How does a binder grip a surface where greasy side chains sit among polar amides and exposed backbone? That is the problem on this bacterial ester cyclase. Its helices and loops offer leucine, isoleucine and methionine to cover, but any polar group buried along with them gives up its water and may need a new partner.

Here is the target: MSAENKEVVRRFNIEVIQNGNEAIFHALIAPDFVNHSAPAGMPNGPESMWNTFQNILRPALSNLRVAIHDQIAEEDKVTTRKTISGVHTGTLLGIPATGREIAISVIDIVRVQNGKYAEHWGLNTLSNVLAALSKT

And here is our starting nanobody: QVQLQESGGGLVQPGGSLRLSCTASESKSYILNMGWYRQISGKERELVARIFIMVDYIDYSDSVKGRFTITRDNTKNTVYLQMNSLKRGDTAVYYCNAFVYRRGTYEEIWGQGTQVTVSS

Folding the sequences together gives this model.
Amino acid sequence: MSAENKEVVRRFNIEVIQNGNEAIFHALIAPDFVNHSAPAGMPNGPESMWNTFQNILRPALSNLRVAIHDQIAEEDKVTTRKTISGVHTGTLLGIPATGREIAISVIDIVRVQNGKYAEHWGLNTLSNVLAALSKT
Amino acid sequence: QVQLQESGGGLVQPGGSLRLSCTASESKSYILNMGWYRQISGKERELVARIFIMVDYIDYSDSVKGRFTITRDNTKNTVYLQMNSLKRGDTAVYYCNAFVYRRGTYEEIWGQGTQVTVSS
Repeated sequence: MSAENKEVVRRFNIEVIQNGNEAIFHALIAPDFVNHSAPAGMPNGPESMWNTFQNILRPALSNLRVAIHDQIAEEDKVTTRKTISGVHTGTLLGIPATGREIAISVIDIVRVQNGKYAEHWGLNTLSNVLAALSKT
Repeated sequence: QVQLQESGGGLVQPGGSLRLSCTASESKSYILNMGWYRQISGKERELVARIFIMVDYIDYSDSVKGRFTITRDNTKNTVYLQMNSLKRGDTAVYYCNAFVYRRGTYEEIWGQGTQVTVSS
């Protein structure tokens, strides 16, 4: 149960977030999935999760990598501490490419149900990265 | 197409206040940042303030920190710029700006501009 749930989250991070595998995304996400950490006024379902990684982060970052540092699981929840990194070679949220290496630190909780992402809560350092990139 | 509707400019004395508003049409779920730039006569257009919608980050130019505040109404797709303690050097045309992602393409949208004049 906990080991199986950790593997679901590991596969999502590597196959989907790092590698952009759409088939694995659809296999690992529940159709009624909710991201509770989506910004106010933004969609919070599966398509918005896919758009964040595939259409916002991936075009902006070359050599996109996910490094998983810790995973802790209890019952149906998995907590992951990870870094999403890359080189800022494309437009990121309106900031033109800088060529700088960036690293986004993430701690998130995923509720896994029937081998799929059902809910997500997360905190990350993207705002600090944007602040640093906005300085010349 | 996203269009921006601005209001709120005008004439004010030094030390006074004005509030600008800008409403984006239809495409709010894809607006990535939204804010204000200004063009002081004889100078290039410069950032005043912007809100990054996907993150909790607001970017102010150094010249307006502590005097201007940008806020967002998520239900109306609207940003407001509260301008306090206005100085003669704040006289400019103020442009609303939005950076939008749609159909695999980024698009930068500008308002038509509103004049703010600080004069005694």

Numbering runs sequentially along each chain, without an antibody scheme. Every structure and binding outcome here comes from computation, and none from experiment.

At the start, the target's Leu93 loop is surrounded by the binder's Leu32 and Asn33 in CDR1, Phe52 and Met54 in CDR2, and Phe99 in CDR3. The binder's Val55 and Tyr57 lean on the target helix running from Leu126 to Ala131. Each round mutates the best binder so far, which we call the baseline.

## Round 1

The predicted effect of Ile53Pro + Tyr57Leu + Phe99Tyr + Tyr101Leu on binding is positive, and this becomes the baseline. Pro53 gives up the target's Met42, which the binder's Met54 takes over, along with target Pro39. Leu57 keeps the target's Leu130 and Ala131, Tyr99 keeps its loop contacts, and Leu101 adds target Ile56. Better nonpolar packing may explain the gain, though no single mutation can claim it.

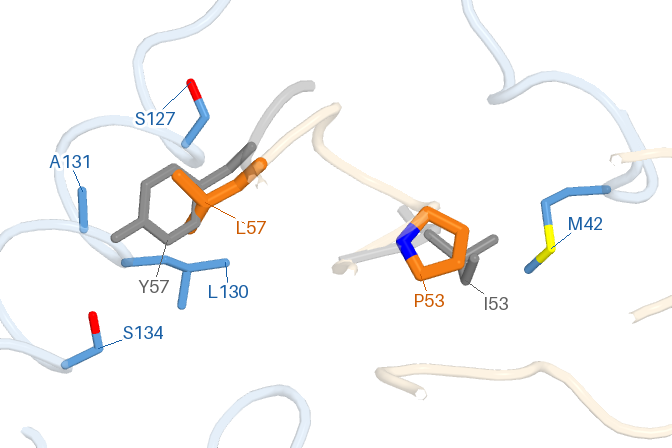
Tyr57Leu and Ile53Pro near target Met42, Leu130 and Ala131, with old side chains gray, new ones orange and target residues blue. Only one of the repeated predictions is pictured each time, with dashes for its possible hydrogen bonds; the text goes by what most predictions agree on, which may be fewer bonds.

## Round 2

We change the binder by Tyr30His + Leu32Ile + Met54Ser + Val55Pro, and the expected outcome for binding is a steep decline. In the baseline, Tyr30 lies against the target's Met42 and Pro43 and hydrogen-bonds to its Asn51. The variant cannot be placed reliably, but serine presumably cannot replace Met54's packing against target Pro39, Met42 and Ile56.

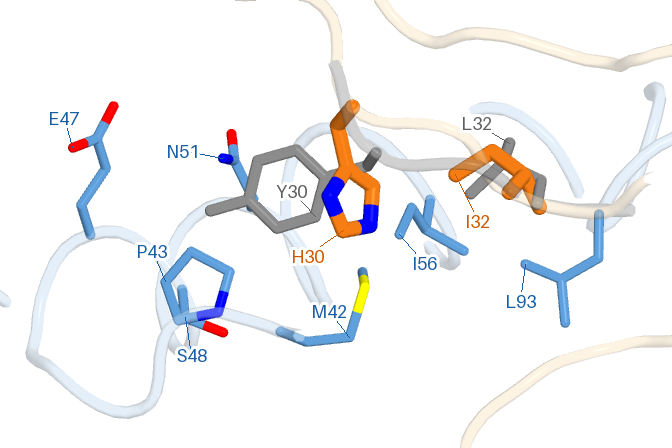
Tyr30His and Leu32Ile, laid onto the earlier pose, beside target Met42, Asn51 and Leu93.

## Round 3

Under Arg50Tyr + Leu57Ile + Tyr99His + Leu101Tyr, the computed affinity moves sharply downward. Arg50 only grazes the target, whereas Leu57, Tyr99 and Leu101 each cover a hydrophobic patch. Reshaping them together may spoil the fit, but we have no trustworthy structure to check.

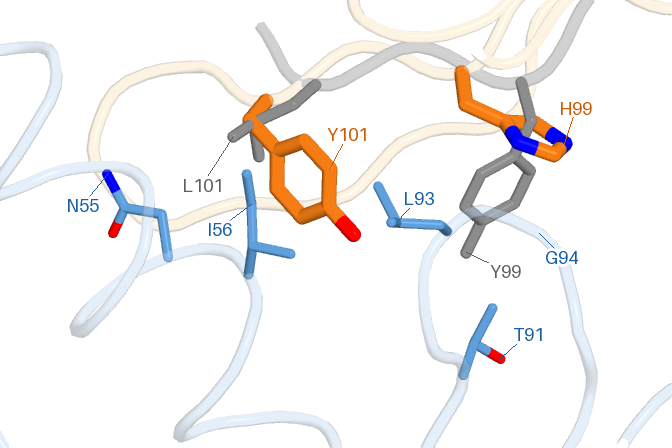
Leu101Tyr and Tyr99His with target Asn55, Ile56 and Leu93.

## Round 4

Binding to the target after Tyr30Ile + Asn33Leu is, as modelled, greatly reduced. Ile30 holds the target's Met42 but loses Pro43 and Asn51. Leu33 rests on target Gly94, giving up asparagine's hydrogen bond to the Leu93 backbone. In this setting, the new packing apparently fails to repay what is lost.

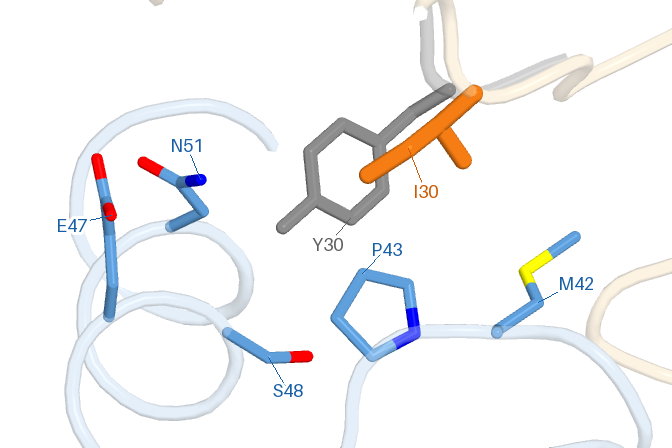
Tyr30Ile beside target Met42, Pro43 and Asn51.

## Round 5

If Leu32Tyr + Asp59His + Tyr99Thr + Tyr106Leu is tested, it is predicted to come out far behind the baseline. The binder's Leu32 and Tyr99 both meet target Leu93, and its Tyr106 hydrogen-bonds to the backbone of target Asn55. No dependable pose emerges, so crowding at 32 and lost coverage at 99 remain guesses.

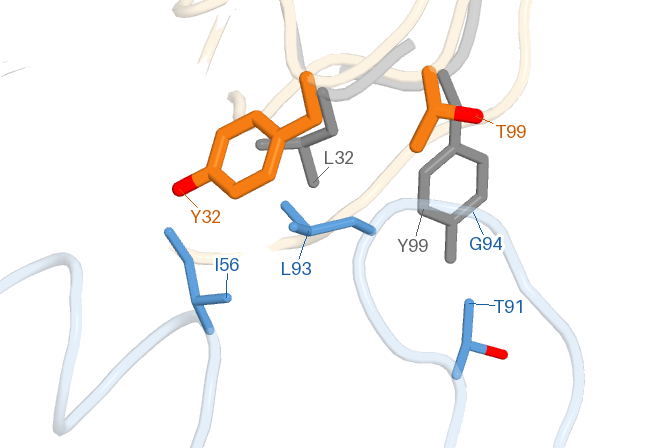
Leu32Tyr and Tyr99Thr around target Ile56, Thr91 and Leu93.

## Round 6

Should Tyr30Phe + Val55Leu be made, recognition of the target is expected to deteriorate badly. Leu55 touches the same helix residues as valine. Phe30 keeps the target's Met42 and Pro43 but, lacking a hydroxyl, loses the bond to Asn51. That loss is a plausible cause here, although the added bulk at 55 could also matter.

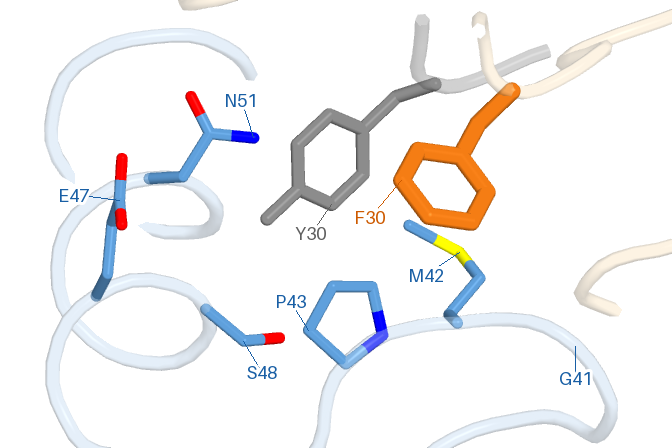
Tyr30Phe with target Met42, Pro43 and Asn51.

## Round 7

The modelled effect of Leu32Met + Tyr99Phe + Gly104Leu + Tyr106His on binding is neutral, so the baseline stays. Met32 still covers target Leu93, and His106 preserves the backbone bond to target Asn55, which Leu104 now rests against. Phe99 retains only target Gly94, and Tyr30 slips off target Met42. Gains and losses may cancel.

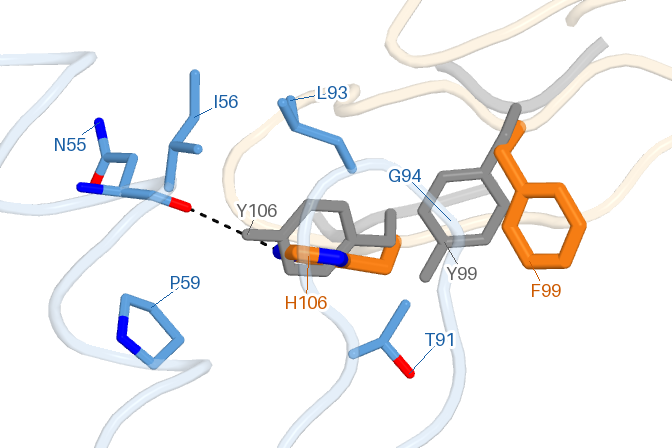
Tyr99Phe and Tyr106His near target Asn55, Leu93 and Gly94.

## Round 8

The next change is Leu32Tyr + Phe52Ile + Leu57Met + Tyr106His, and the predicted outcome for binding is a large decline. Ile52 loses the target's Ile95, Met57 its Ala131, and the binder's Met54 lets go of target Pro39 and Met42. Tyr32 stays on target Leu93 and His106 gains packing, seemingly too little to offset a looser CDR2.

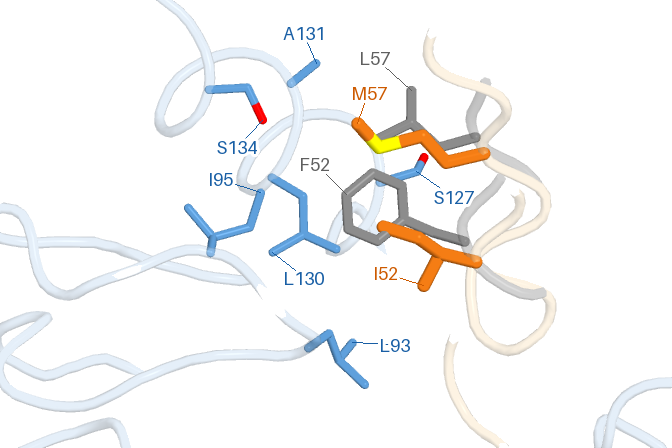
Leu57Met and Phe52Ile facing target Leu93, Ile95, Leu130 and Ala131.

## Round 9

Under Tyr30Ala + Asn33Gln + Phe52Met + Tyr106Leu, the expected affinity falls a long way. The binder sheds the rings that meet the target's Met42, Ile95 and Asn55, and lengthens the amide that bonds to its Leu93 backbone. Too much may be disturbed at once; the new arrangement is too uncertain to read.

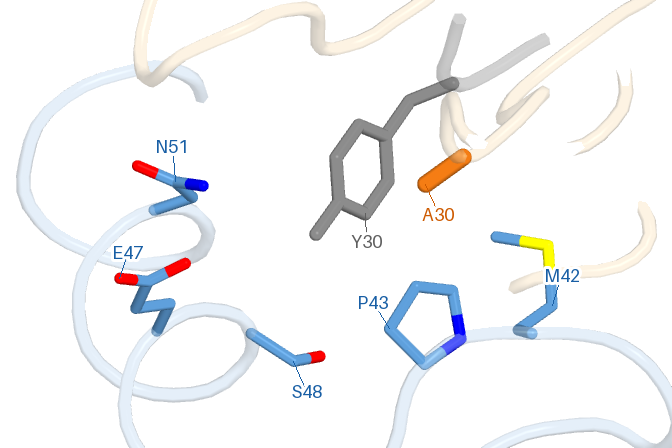
Tyr30Ala opposite target Met42, Pro43 and Asn51.

## Round 10

After Pro53Leu + Met54Ile + Leu57Ala + Asp59Thr, computed binding is much weaker. Binder positions 53 and 59 remain peripheral. Ile54 trades the target's Met42 and Ile56 for Leu93, while Ala57 no longer reaches its Leu130 and Ala131. This suggests that CDR2 needs enough reach at 54 and 57.

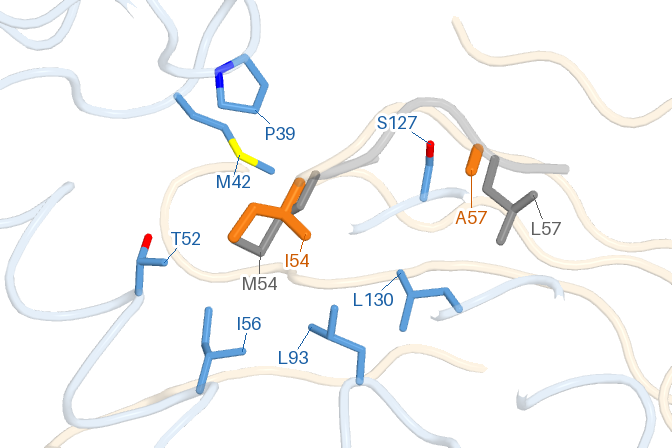
Met54Ile and Leu57Ala among target Met42, Ile56, Leu93 and Leu130.

## Round 11

If Asn33Arg + Tyr106Arg is tested, we expect it to come out about level with the baseline, which stays. Arg33 shifts the backbone hydrogen bond from target Leu93 to Gly94. Arg106 keeps the bond to target Asn55 and adds packing on its Pro59. Arginine, a flexible hydrogen-bond donor, appears to substitute adequately.

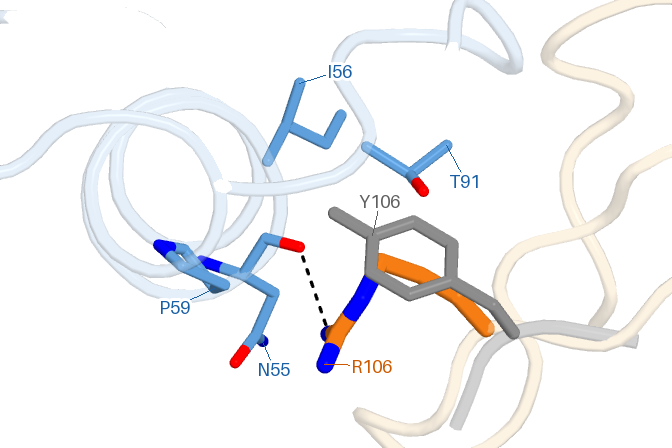
Tyr106Arg alongside target Asn55 and Pro59.

## Round 12

Should Pro53Thr + Tyr99Gln + Gly104Arg + Tyr106Arg be made, recognition is predicted to deteriorate severely. Thr53 and Arg104 only skim the target, and this time Arg106 makes no backbone bond. Gln99 merely brushes target Gly94, where tyrosine also covers Thr91 and Leu93. That loop may prefer a broad ring.

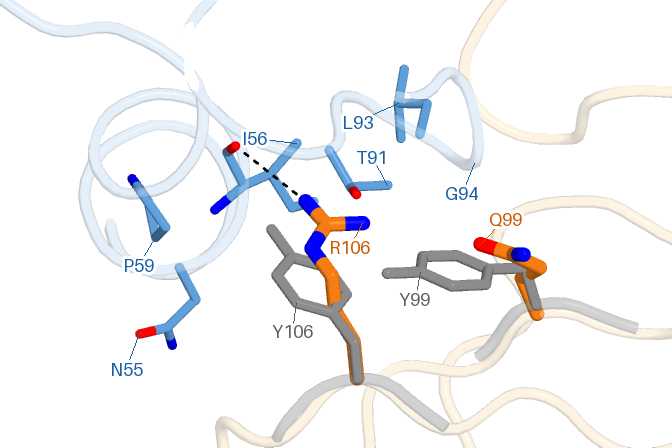
Tyr106Arg and Tyr99Gln with target Asn55, Thr91, Leu93 and Gly94.

## Round 13

The computed effect of Val55Gly + Leu57Tyr + Asp59Met + Leu101Phe on binding is strongly negative. Glycine removes the side chain lying on the target's Leu126, Ser127 and Leu130, while rings return to binder positions 57 and 101. A gap and extra bulk could both hurt, but no convincing pose settles it.

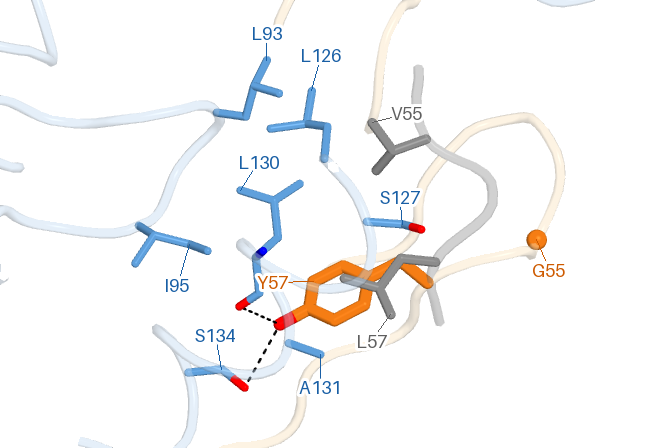
Leu57Tyr and Val55Gly along target Leu126, Ser127, Leu130 and Ala131.

## Round 14

We change the binder by Tyr30Arg + Asp59Tyr + Gly104Trp + Tyr106His, and the modelled outcome for binding is a major decline. His106 is tolerated in round 7, so suspicion falls elsewhere, perhaps on a charge beside target Met42 or a tryptophan where glycine grazes target Asn55. The variant's contacts cannot be assigned.

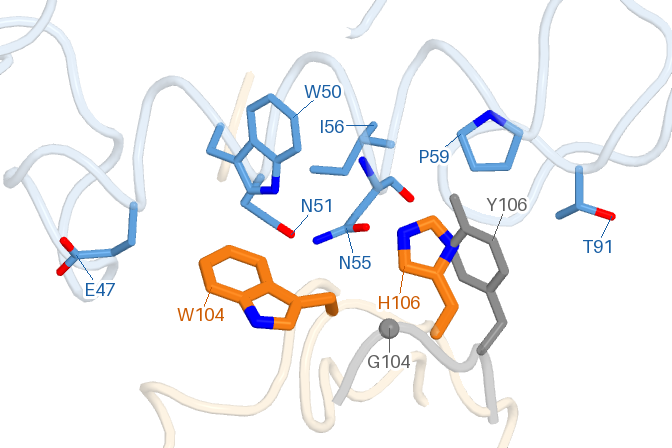
Gly104Trp and Tyr106His near target Trp50, Asn55 and Pro59.

## Round 15

Under Tyr30Asp + Asn33Ile + Phe52Val + Met54Trp, predicted affinity drops steeply. Valine offers less than Phe52's ring to the target's Leu93 and Ile95, and tryptophan may overfill the space between its Met42 and Ile56. Without a reliable complex, we can only reason from the old contacts.

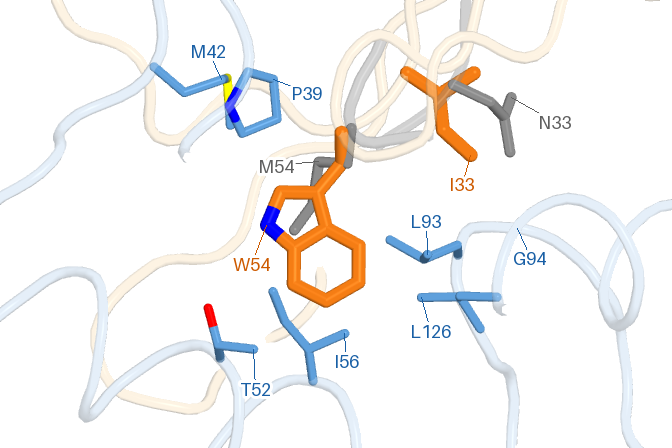
Met54Trp and Asn33Ile amid target Met42, Ile56, Leu93 and Gly94.

## Round 16

Binding after Tyr30Phe + Arg50Phe + Leu101Pro + Gly104Ala is expected to be far weaker. Position 30 again loses its hydroxyl, and proline replaces the leucine resting on target Asn55 and Ile56. Proline could also bend CDR3, though the binder's placement is too doubtful to tell.

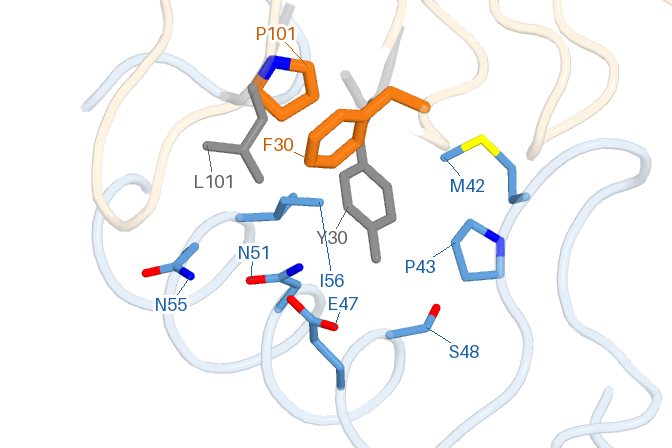
Tyr30Phe and Leu101Pro, overlaid on the earlier pose, with target Met42, Asn51, Asn55 and Ile56.

## Round 17

If Thr105Lys + Tyr106Thr is tested, it is predicted to come out ahead of the baseline, and we carry both mutations forward. Position 105 makes no lasting contact before or after, and Thr106 gives up the backbone bond to target Asn55. Elsewhere, the binder's Leu32 gains target Ile56 and its Leu101 gains target Asn51. Perhaps the loops settle differently, since the mutated residues' own contacts do not explain the gain.

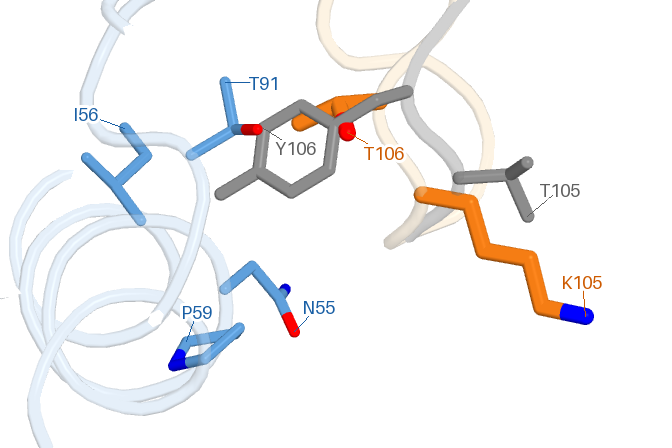
Tyr106Thr and Thr105Lys with target Asn55, Ile56 and Pro59.

## Round 18

Should Tyr30Ile + Asn33Leu + Val100Tyr + Arg102Leu be made, recognition is expected to improve, and this becomes the baseline. Ile30 covers the target's Met42 and Pro43 but leaves Asn51, and Leu33 trades its backbone bond for packing on target Gly94. Binder positions 100 and 102 have no stable target contact either way.

Remember that the same CDR1 pair fares very poorly in round 4. Here, however, the baseline's Tyr30 already lacks its hydrogen bond, and Ile30 keeps target Pro43, so the exchange may cost less. The CDR3 mutations may also help indirectly.

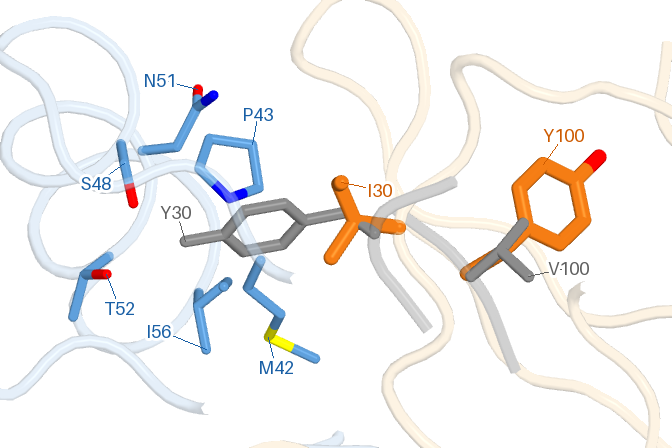
Tyr30Ile and Val100Tyr with target Met42, Pro43, Asn51 and Ile56.

## What this target wants

The best design overall comes from round 18: QVQLQESGGGLVQPGGSLRLSCTASESKSIILLMGWYRQISGKERELVARIFPMVDLIDYSDSVKGRFTITRDNTKNTVYLQMNSLKRGDTAVYYCNAYYLLRGKTEEIWGQGTQVTVSS

It combines the mutations of rounds 1, 17 and 18, has a confidently modelled interface, and is predicted to bind far better than the start.

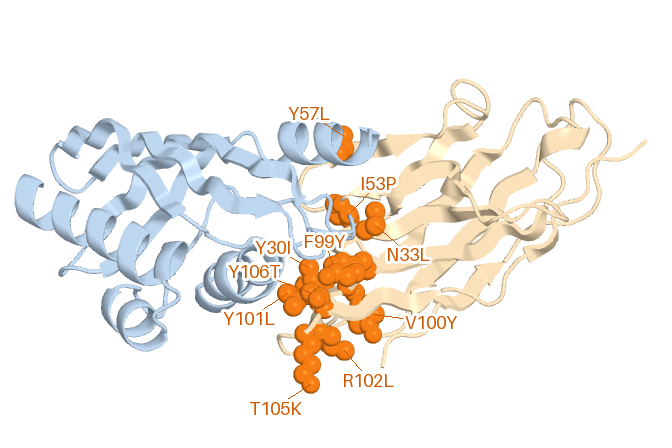
The whole final complex, with the target pale blue, the binder pale orange and side chains that differ from the start as orange spheres.

The predictions favor a largely hydrophobic grip around the target's Leu93 loop, made by binder leucines at 32 and 33 and aromatic rings at 52 and 99. They favor a flexible methionine at 54, bridging the target's Met42, Ile56 and Leu93, with valine at 55 and leucine at 57 along the target's Leu130 helix. The binder's Ile30 covers target Met42 and Pro43, and its Leu101 rests on target Asn51.

They disfavor designs that replace the binder's Phe52, Met54, Val55 or Leu57, or that put tyrosine at 32, a smaller polar residue at 99, or an aromatic or proline at 101. Those mutations all come in groups, so the individual blame is uncertain. Finally, the hydrogen bonds from binder positions 30, 33 and 106 appear dispensable in a suitable setting, so judge any such exchange together with the loops around it.